The target is the bacterial molybdopterin synthase sulfur carrier subunit: MIVEVRYFAVLRERAGLAAESVETAVGTAAELYDELAARHAFDLPRTLLRVAVNEEFADWSHRLSPGDRIVFIPPVAGG

The starting nanobody, numbered sequentially like the target: QVQLQESGGGLVQAGGSLRLSCAVSGIAVDELVTYWYRQAPGKQRELVAIIFDDDIALYADSAKGRFTISRDNTKNTVYLQMDNLKPEDTAVYYCNALDITVHYWGQGTQVTVSS

Co-folded model of the target and the binder:
Amino acid sequence: MIVEVRYFAVLRERAGLAAESVETAVGTAAELYDELAARHAFDLPRTLLRVAVNEEFADWSHRLSPGDRIVFIPPVAGG
Amino acid sequence: QVQLQESGGGLVQAGGSLRLSCAVSGIAVDELVTYWYRQAPGKQRELVAIIFDDDIALYADSAKGRFTISRDNTKNTVYLQMDNLKPEDTAVYYCNALDITVHYWGQGTQVTVSS
């Protein structure tokens, strides 16, 4: 399936691009992040991030649908 | 040096509106991810809204449908329009801006909603 991923902040810097269409066989947002982290050498674990799908916050267990718009949201330091 | 200054808080009756401003200096706001947080007495700080550098916005459930985050690049300012305010919206509101890995915080502005 193909999903649309957008990158911000440190993730955009590491990926070298602001957005990409990703063809993937994985089923969840968590698996998608792990795949992209390996591809782009992201060094942020999922526990430090939040995920949004189609402009709404989602759980990492969110099941992907074709055409989903995925954003990984960097952490806010110091709480 | 980067600085964030919130303004626009105050006392308002339930059902009223306020517009908060987060004026940014030292860096262009269109390069930042900007957050609004709030913290009520005795509670943990909670996320209210995010605006990304391409103007896509996200809202916490407590804010959805009532609050609108926006950015004015000519004034280097991010806004939070708060409508239909409720007493549970009473809190100190903070803006936070993320530049790559560095977070900048404002000092906060008090919003008090009377019943």
């Amino acid at each position: 399936m193909i999903v649309e991923v957008r990158y911000f902040a440190v993730l955009r810097e590491r990926a070298g691009l602001a957005a990409e269409s990703v063809e993937t066989a994985v089923g969840t947002a968590a698996e998608l992040y792990d795949e992209l982290a390996a591809r782009h050498a992201f060094d942020l674990p999922r526990t430090l991030l939040r995920v949004a799908v189609n402009e709404e916050f989602a759980d990492w267990s969110h099941r992907l649908s074709p055409g989903d718009r995925i954003v990984f949201i960097p952490p806010v330091a110091g709480g | 040096q980067v600085q964030l200054q919130e303004s626009g808080g105050g006392l308002v009756q339930a059902g009223g509106s306020l517009r908060l401003s987060c004026a940014v200096s030292g860096i262009a706001v269109d390069e930042l991810v900007t957050y609004w947080y709030r913290q009520a007495p005795g509670k943990q700080r909670e996320l209210v809204a995010i605006i990304f550098d391409d103007d896509i916005a996200l809202y916490a459930d407590s804010a959805k449908g009532r609050f609108t985050i926006s950015r004015d690049n000519t004034k280097n300012t991010v806004y939070l329009q708060m409508d239909n305010l409720k007493p549970e919206d009473t809190a100190v509101y903070y803006c936070n801006a993320l530049d790559i890995t560095v977070h900048y915080w404002g000092q906060g502005t008090q919003v008090t909603v009377s019943s």

Every structure and outcome here reflects a model's prediction of the interface, and none was measured in a laboratory.

The first mutant was I56→L in the binder's CDR2, where isoleucine only grazed the target's R6 and E55. Predicted affinity increased, and this became the running best. Leucine packed against both residues, probably because branching farther from the backbone let it reach their aliphatic stems.

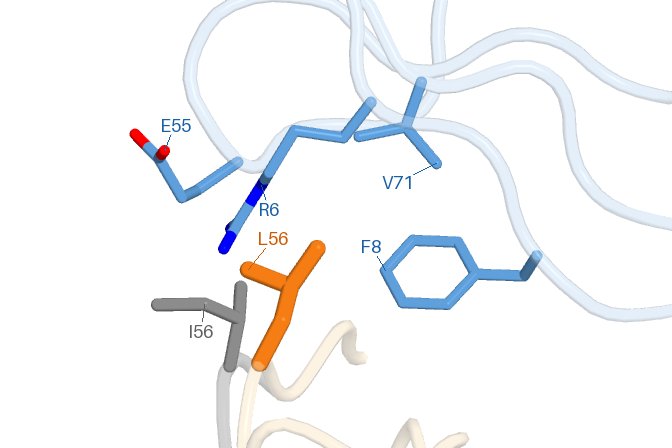
I56→L near the target's R6, F8, E55 and V71, with the old side chain gray, the new one orange and target residues blue. The close-ups each come from a single predicted structure, whose polar contacts are dashed; the text follows the consensus of the predictions, so the two can differ.

F52→I/L98→F changed a CDR2 ring resting on the target's F8, V71 and I73, and a CDR3 leucine lying against its A9 and P74. Predicted affinity fell. F98 added the target's P75, but I52 kept only F8, and the binder's D54 and L56 lost hold of R6. CDR2 may have loosened, though neither mutation can be blamed alone.

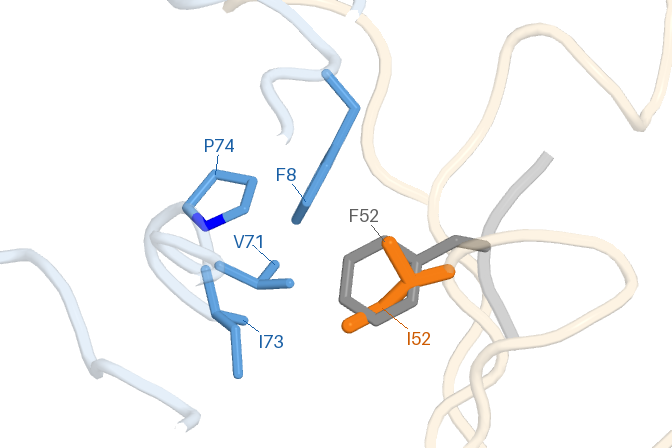
F52→I with the target's F8, V71, I73 and P74.

In L58→H/I100→Y/T101→D, the original CDR2 leucine touched the target's A52, E55, F57 and I73, while both CDR3 residues touched its V10. The combination was expected to reduce affinity. The binder docked differently, with H58 on the target's L48, Y100 on A52 and E55, and D101 on F8, which obscured the individual effects.

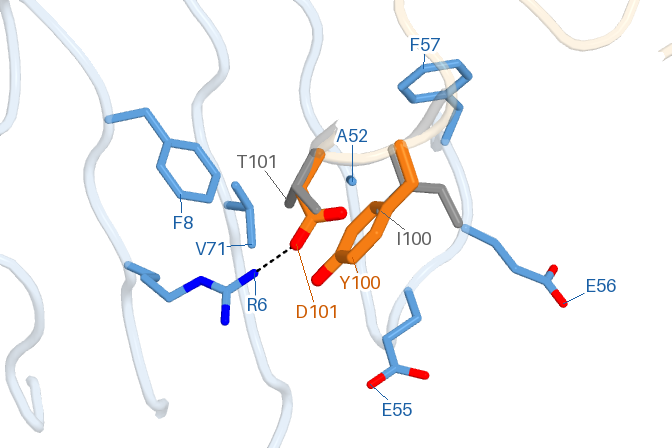
I100→Y/T101→D, with the old binder laid onto the new pose, near the target's F8, A52, E55 and F57.

L98→R replaced only the leucine against the target's A9 and P74. It was predicted to be severely damaging, and no reliable binding arrangement emerged. That nonpolar patch probably cannot compensate for burying a charge.

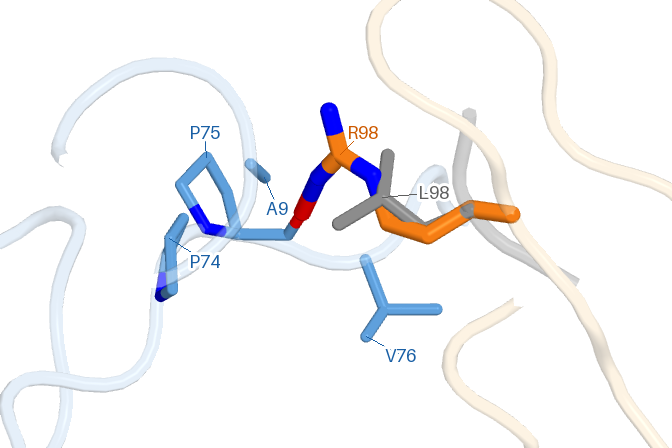
L98→R beside the target's A9, P74, P75 and V76.

V102→T altered a CDR3 residue with no stable target contact. Predicted affinity was essentially unchanged, and the running best kept valine. Threonine, similar in shape, made no lasting contact either.

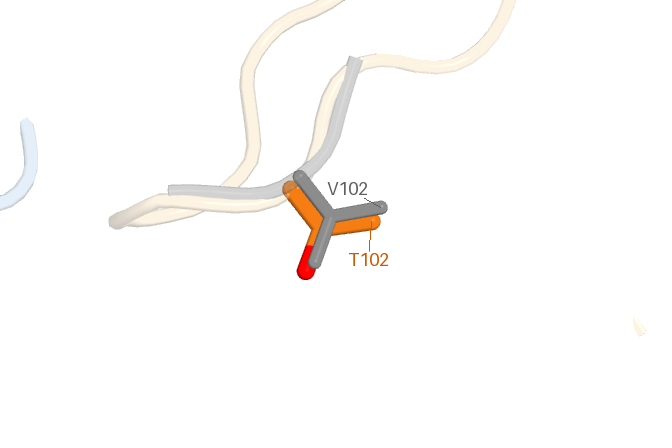
V102→T, with no target residue close enough to draw.

F52→M exchanged the ring on the target's F8, V71 and I73 for a flexible chain. It was predicted to be tolerated, but was not adopted. Methionine retained only F8, suggesting that the other contacts were dispensable in this setting.

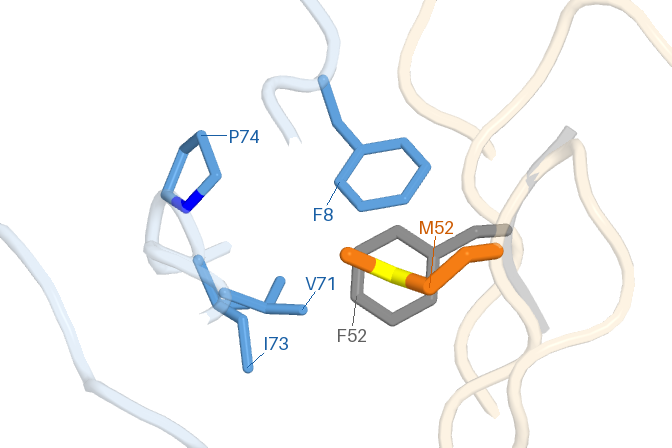
F52→M with the target's F8, V71, I73 and P74.

D30→S/L98→G combined a CDR1 position lacking steady contacts with the leucine on the target's A9 and P74. Predicted affinity fell sharply, and the model could not place the binder with confidence. Stripping away the leucine's packing was the likelier cause, although the mutations came together.

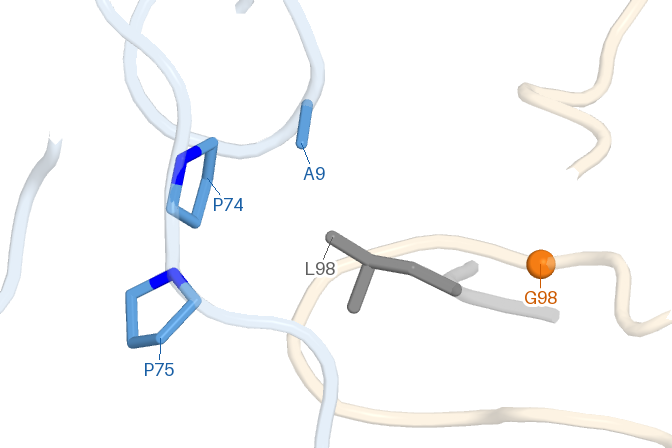
L98→G beside the target's A9, P74 and P75.

Next came D54→Y/H103→I. In CDR2, D54 formed a salt bridge with the target's R6 and touched F8; in CDR3, H103 packed on the target's V76 and A77 and hydrogen-bonded to the backbone of P75 and A77. The pair was predicted to weaken binding. Y54 merely packed on R6, I103 kept only V76, and the binder's L56 lost R6. Either loss of polar pairing could have contributed.

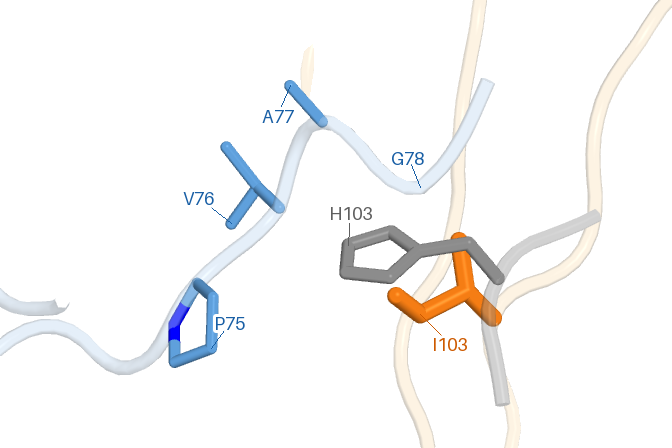
H103→I near the target's P75, V76, A77 and G78.

L58→D put a carboxylate where leucine met the target's A52, E55, F57 and I73. Predicted affinity decreased steeply, with no dependable pose. A negative charge probably suited neither the hydrophobic surface nor the neighboring glutamate.

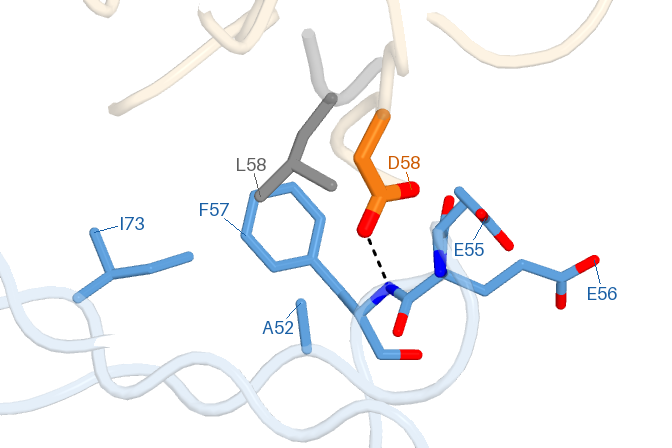
L58→D among the target's A52, E55, E56, F57 and I73.

D53→R/L58→T changed that same leucine along with a CDR2 aspartate that touched the target's F8 and formed a salt bridge with its R12. This was expected to reduce affinity greatly, and the docking was again uncertain. Repulsion from R12 and poorer packing by threonine were both plausible causes.

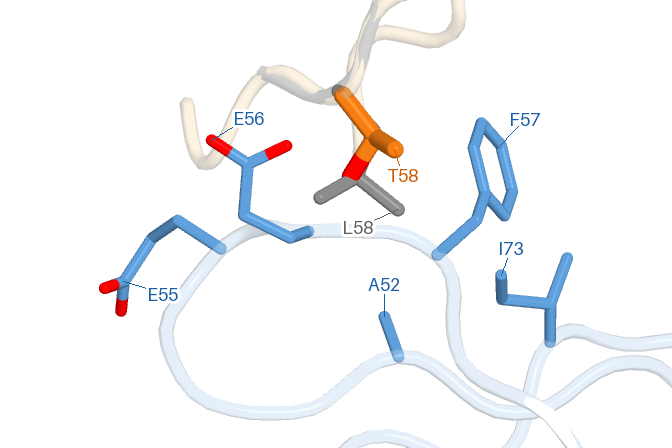
L58→T, laid onto the earlier design's pose, with the target's A52, E55, E56, F57 and I73.

D53→E lengthened the side chain that met the target's F8 and R12. Predicted affinity rose, and the mutation joined L56 in the running best. Glutamate kept the existing contacts, packed against R12 and hydrogen-bonded to the target's A9 backbone. The extra methylene apparently supplied reach while preserving charge.

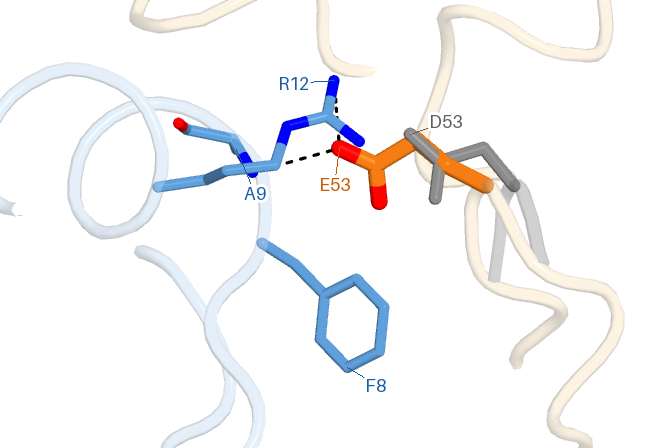
D53→E with the target's F8, A9 and R12.

L58→G removed the side chain lying on the target's A52, E55, F57 and I73. It was predicted to weaken binding substantially. Glycine only brushed E55 and F57, and the binder's F52 lost I73. The binder's Y59 gained backbone hydrogen bonds to E55 and F57, and its A60 touched F57, but these apparently could not replace the leucine's packing.

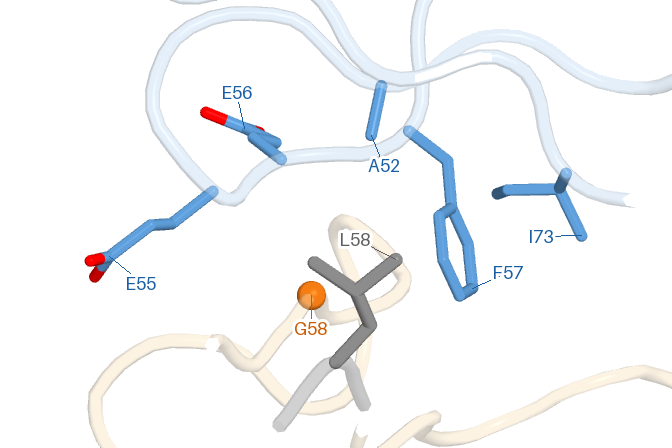
L58→G among the target's A52, E55, E56, F57 and I73.

L58→Y placed an aromatic ring at the same leucine site. Predicted affinity fell markedly. Tyrosine still touched the target's A52, E55 and F57 but traded I73 for V71. Meanwhile the binder's L56 lost R6, and its I100 lost a backbone hydrogen bond to V10. The bulkier ring may have displaced the binder, suggesting that shape mattered as well as hydrophobicity.

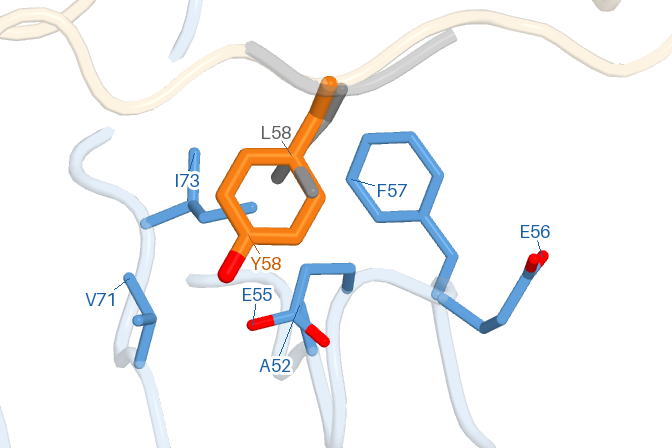
L58→Y with the target's A52, E55, E56, F57, V71 and I73.

V29→A/D30→S/Y35→I lay in CDR1, where V29 and D30 had no steady contacts and Y35 by then only skimmed the target's P74 and P75. The set was expected to enhance affinity, and all three were carried forward. I35 packed on the target's V76, and the binder's framework Y37 gained a hydrogen bond to the A77 backbone, while A29 and S30 stayed out of contact. A smaller residue 35 may have let the target's tail settle closer, but its effect was not isolated.

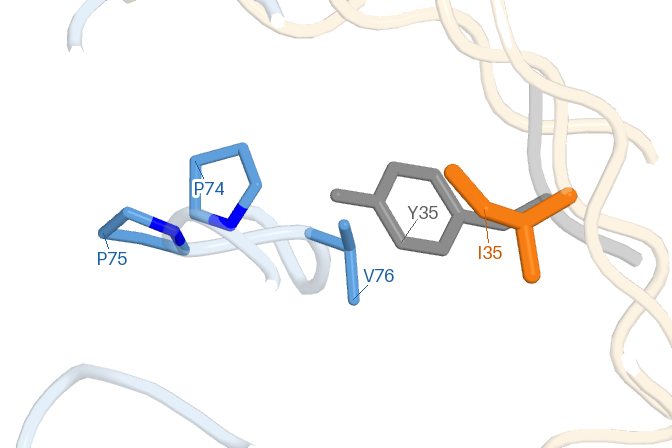
Y35→I near the target's P74, P75 and V76.

V33→M/D55→G changed a CDR1 valine in faint contact with the target's F8 and A9, and a CDR2 aspartate with no stable partner. The pair was predicted to be advantageous and entered the running best. M33 reached the target's P74, while G55 made no steady contact. Added packing, an easier loop turn or both could explain the gain.

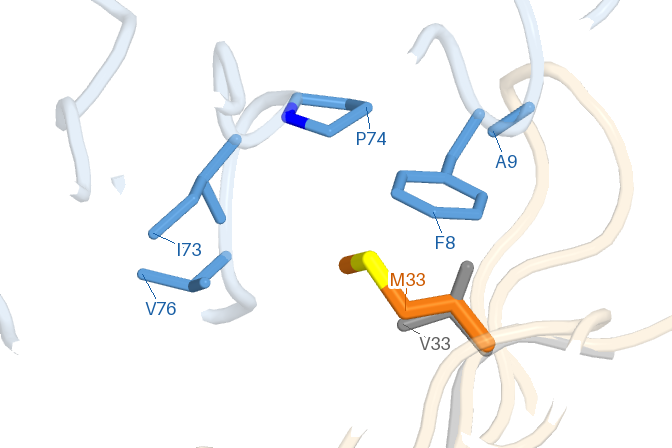
V33→M with the target's F8, A9, I73, P74 and V76.

L32→Y altered a CDR1 residue without lasting target contact. Predicted affinity held about level, and the mutation was not kept. Tyrosine also found no partner, and the binder's H103 lost its packing on the target's A77 at no evident cost.

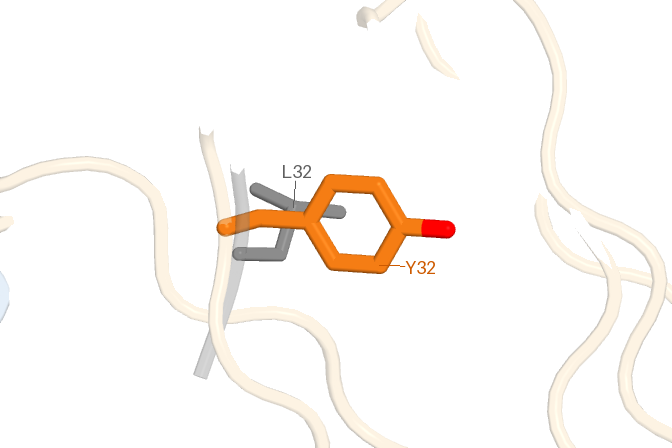
L32→Y, with no target residue near enough to show.

The best design overall carried V29→A/D30→S/V33→M/Y35→I/D53→E/D55→G/I56→L. Its interface was modelled confidently, and its predicted affinity was far above that of the start.

Its sequence was: QVQLQESGGGLVQAGGSLRLSCAVSGIAASELMTIWYRQAPGKQRELVAIIFEDGLALYADSAKGRFTISRDNTKNTVYLQMDNLKPEDTAVYYCNALDITVHYWGQGTQVTVSS

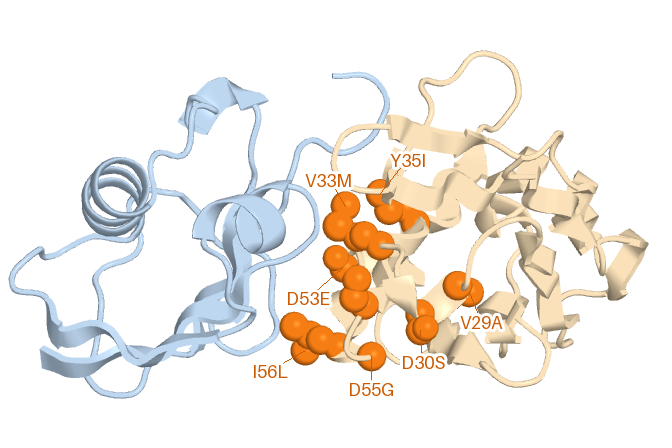
The final complex, with the target pale blue, the binder pale orange and side chains differing from the start as orange spheres.

For this target, the predictions favored close-fitting nonpolar side chains flanked by specific polar contacts. Leucine was preferred at binder position 58, against the target's A52, E55, F57 and I73, and at 98, against its A9 and P74. Every mutant altering either lowered predicted affinity, so the changes to avoid included charge at either site and glycine or tyrosine at 58. Binder position 52 accepted phenylalanine or methionine against the target's F8.

Around the target's R6, F8 and R12, the predictions favored the binder's E53, D54 and L56. The E53 hydrogen bond to the target's A9 persisted in the final model, although its salt bridge to R12 did not. Along the target's tail, from P74 to A77, the favored design placed nonpolar M33 and I35 beside the backbone hydrogen bonds made by Y37 and H103, though support for M33, I35, D54 and H103 came from combined mutations. The binder's I100 and T101 stayed on the target's V10, while the substitutions tried at noncontacting positions 32 and 102 offered no predicted gain.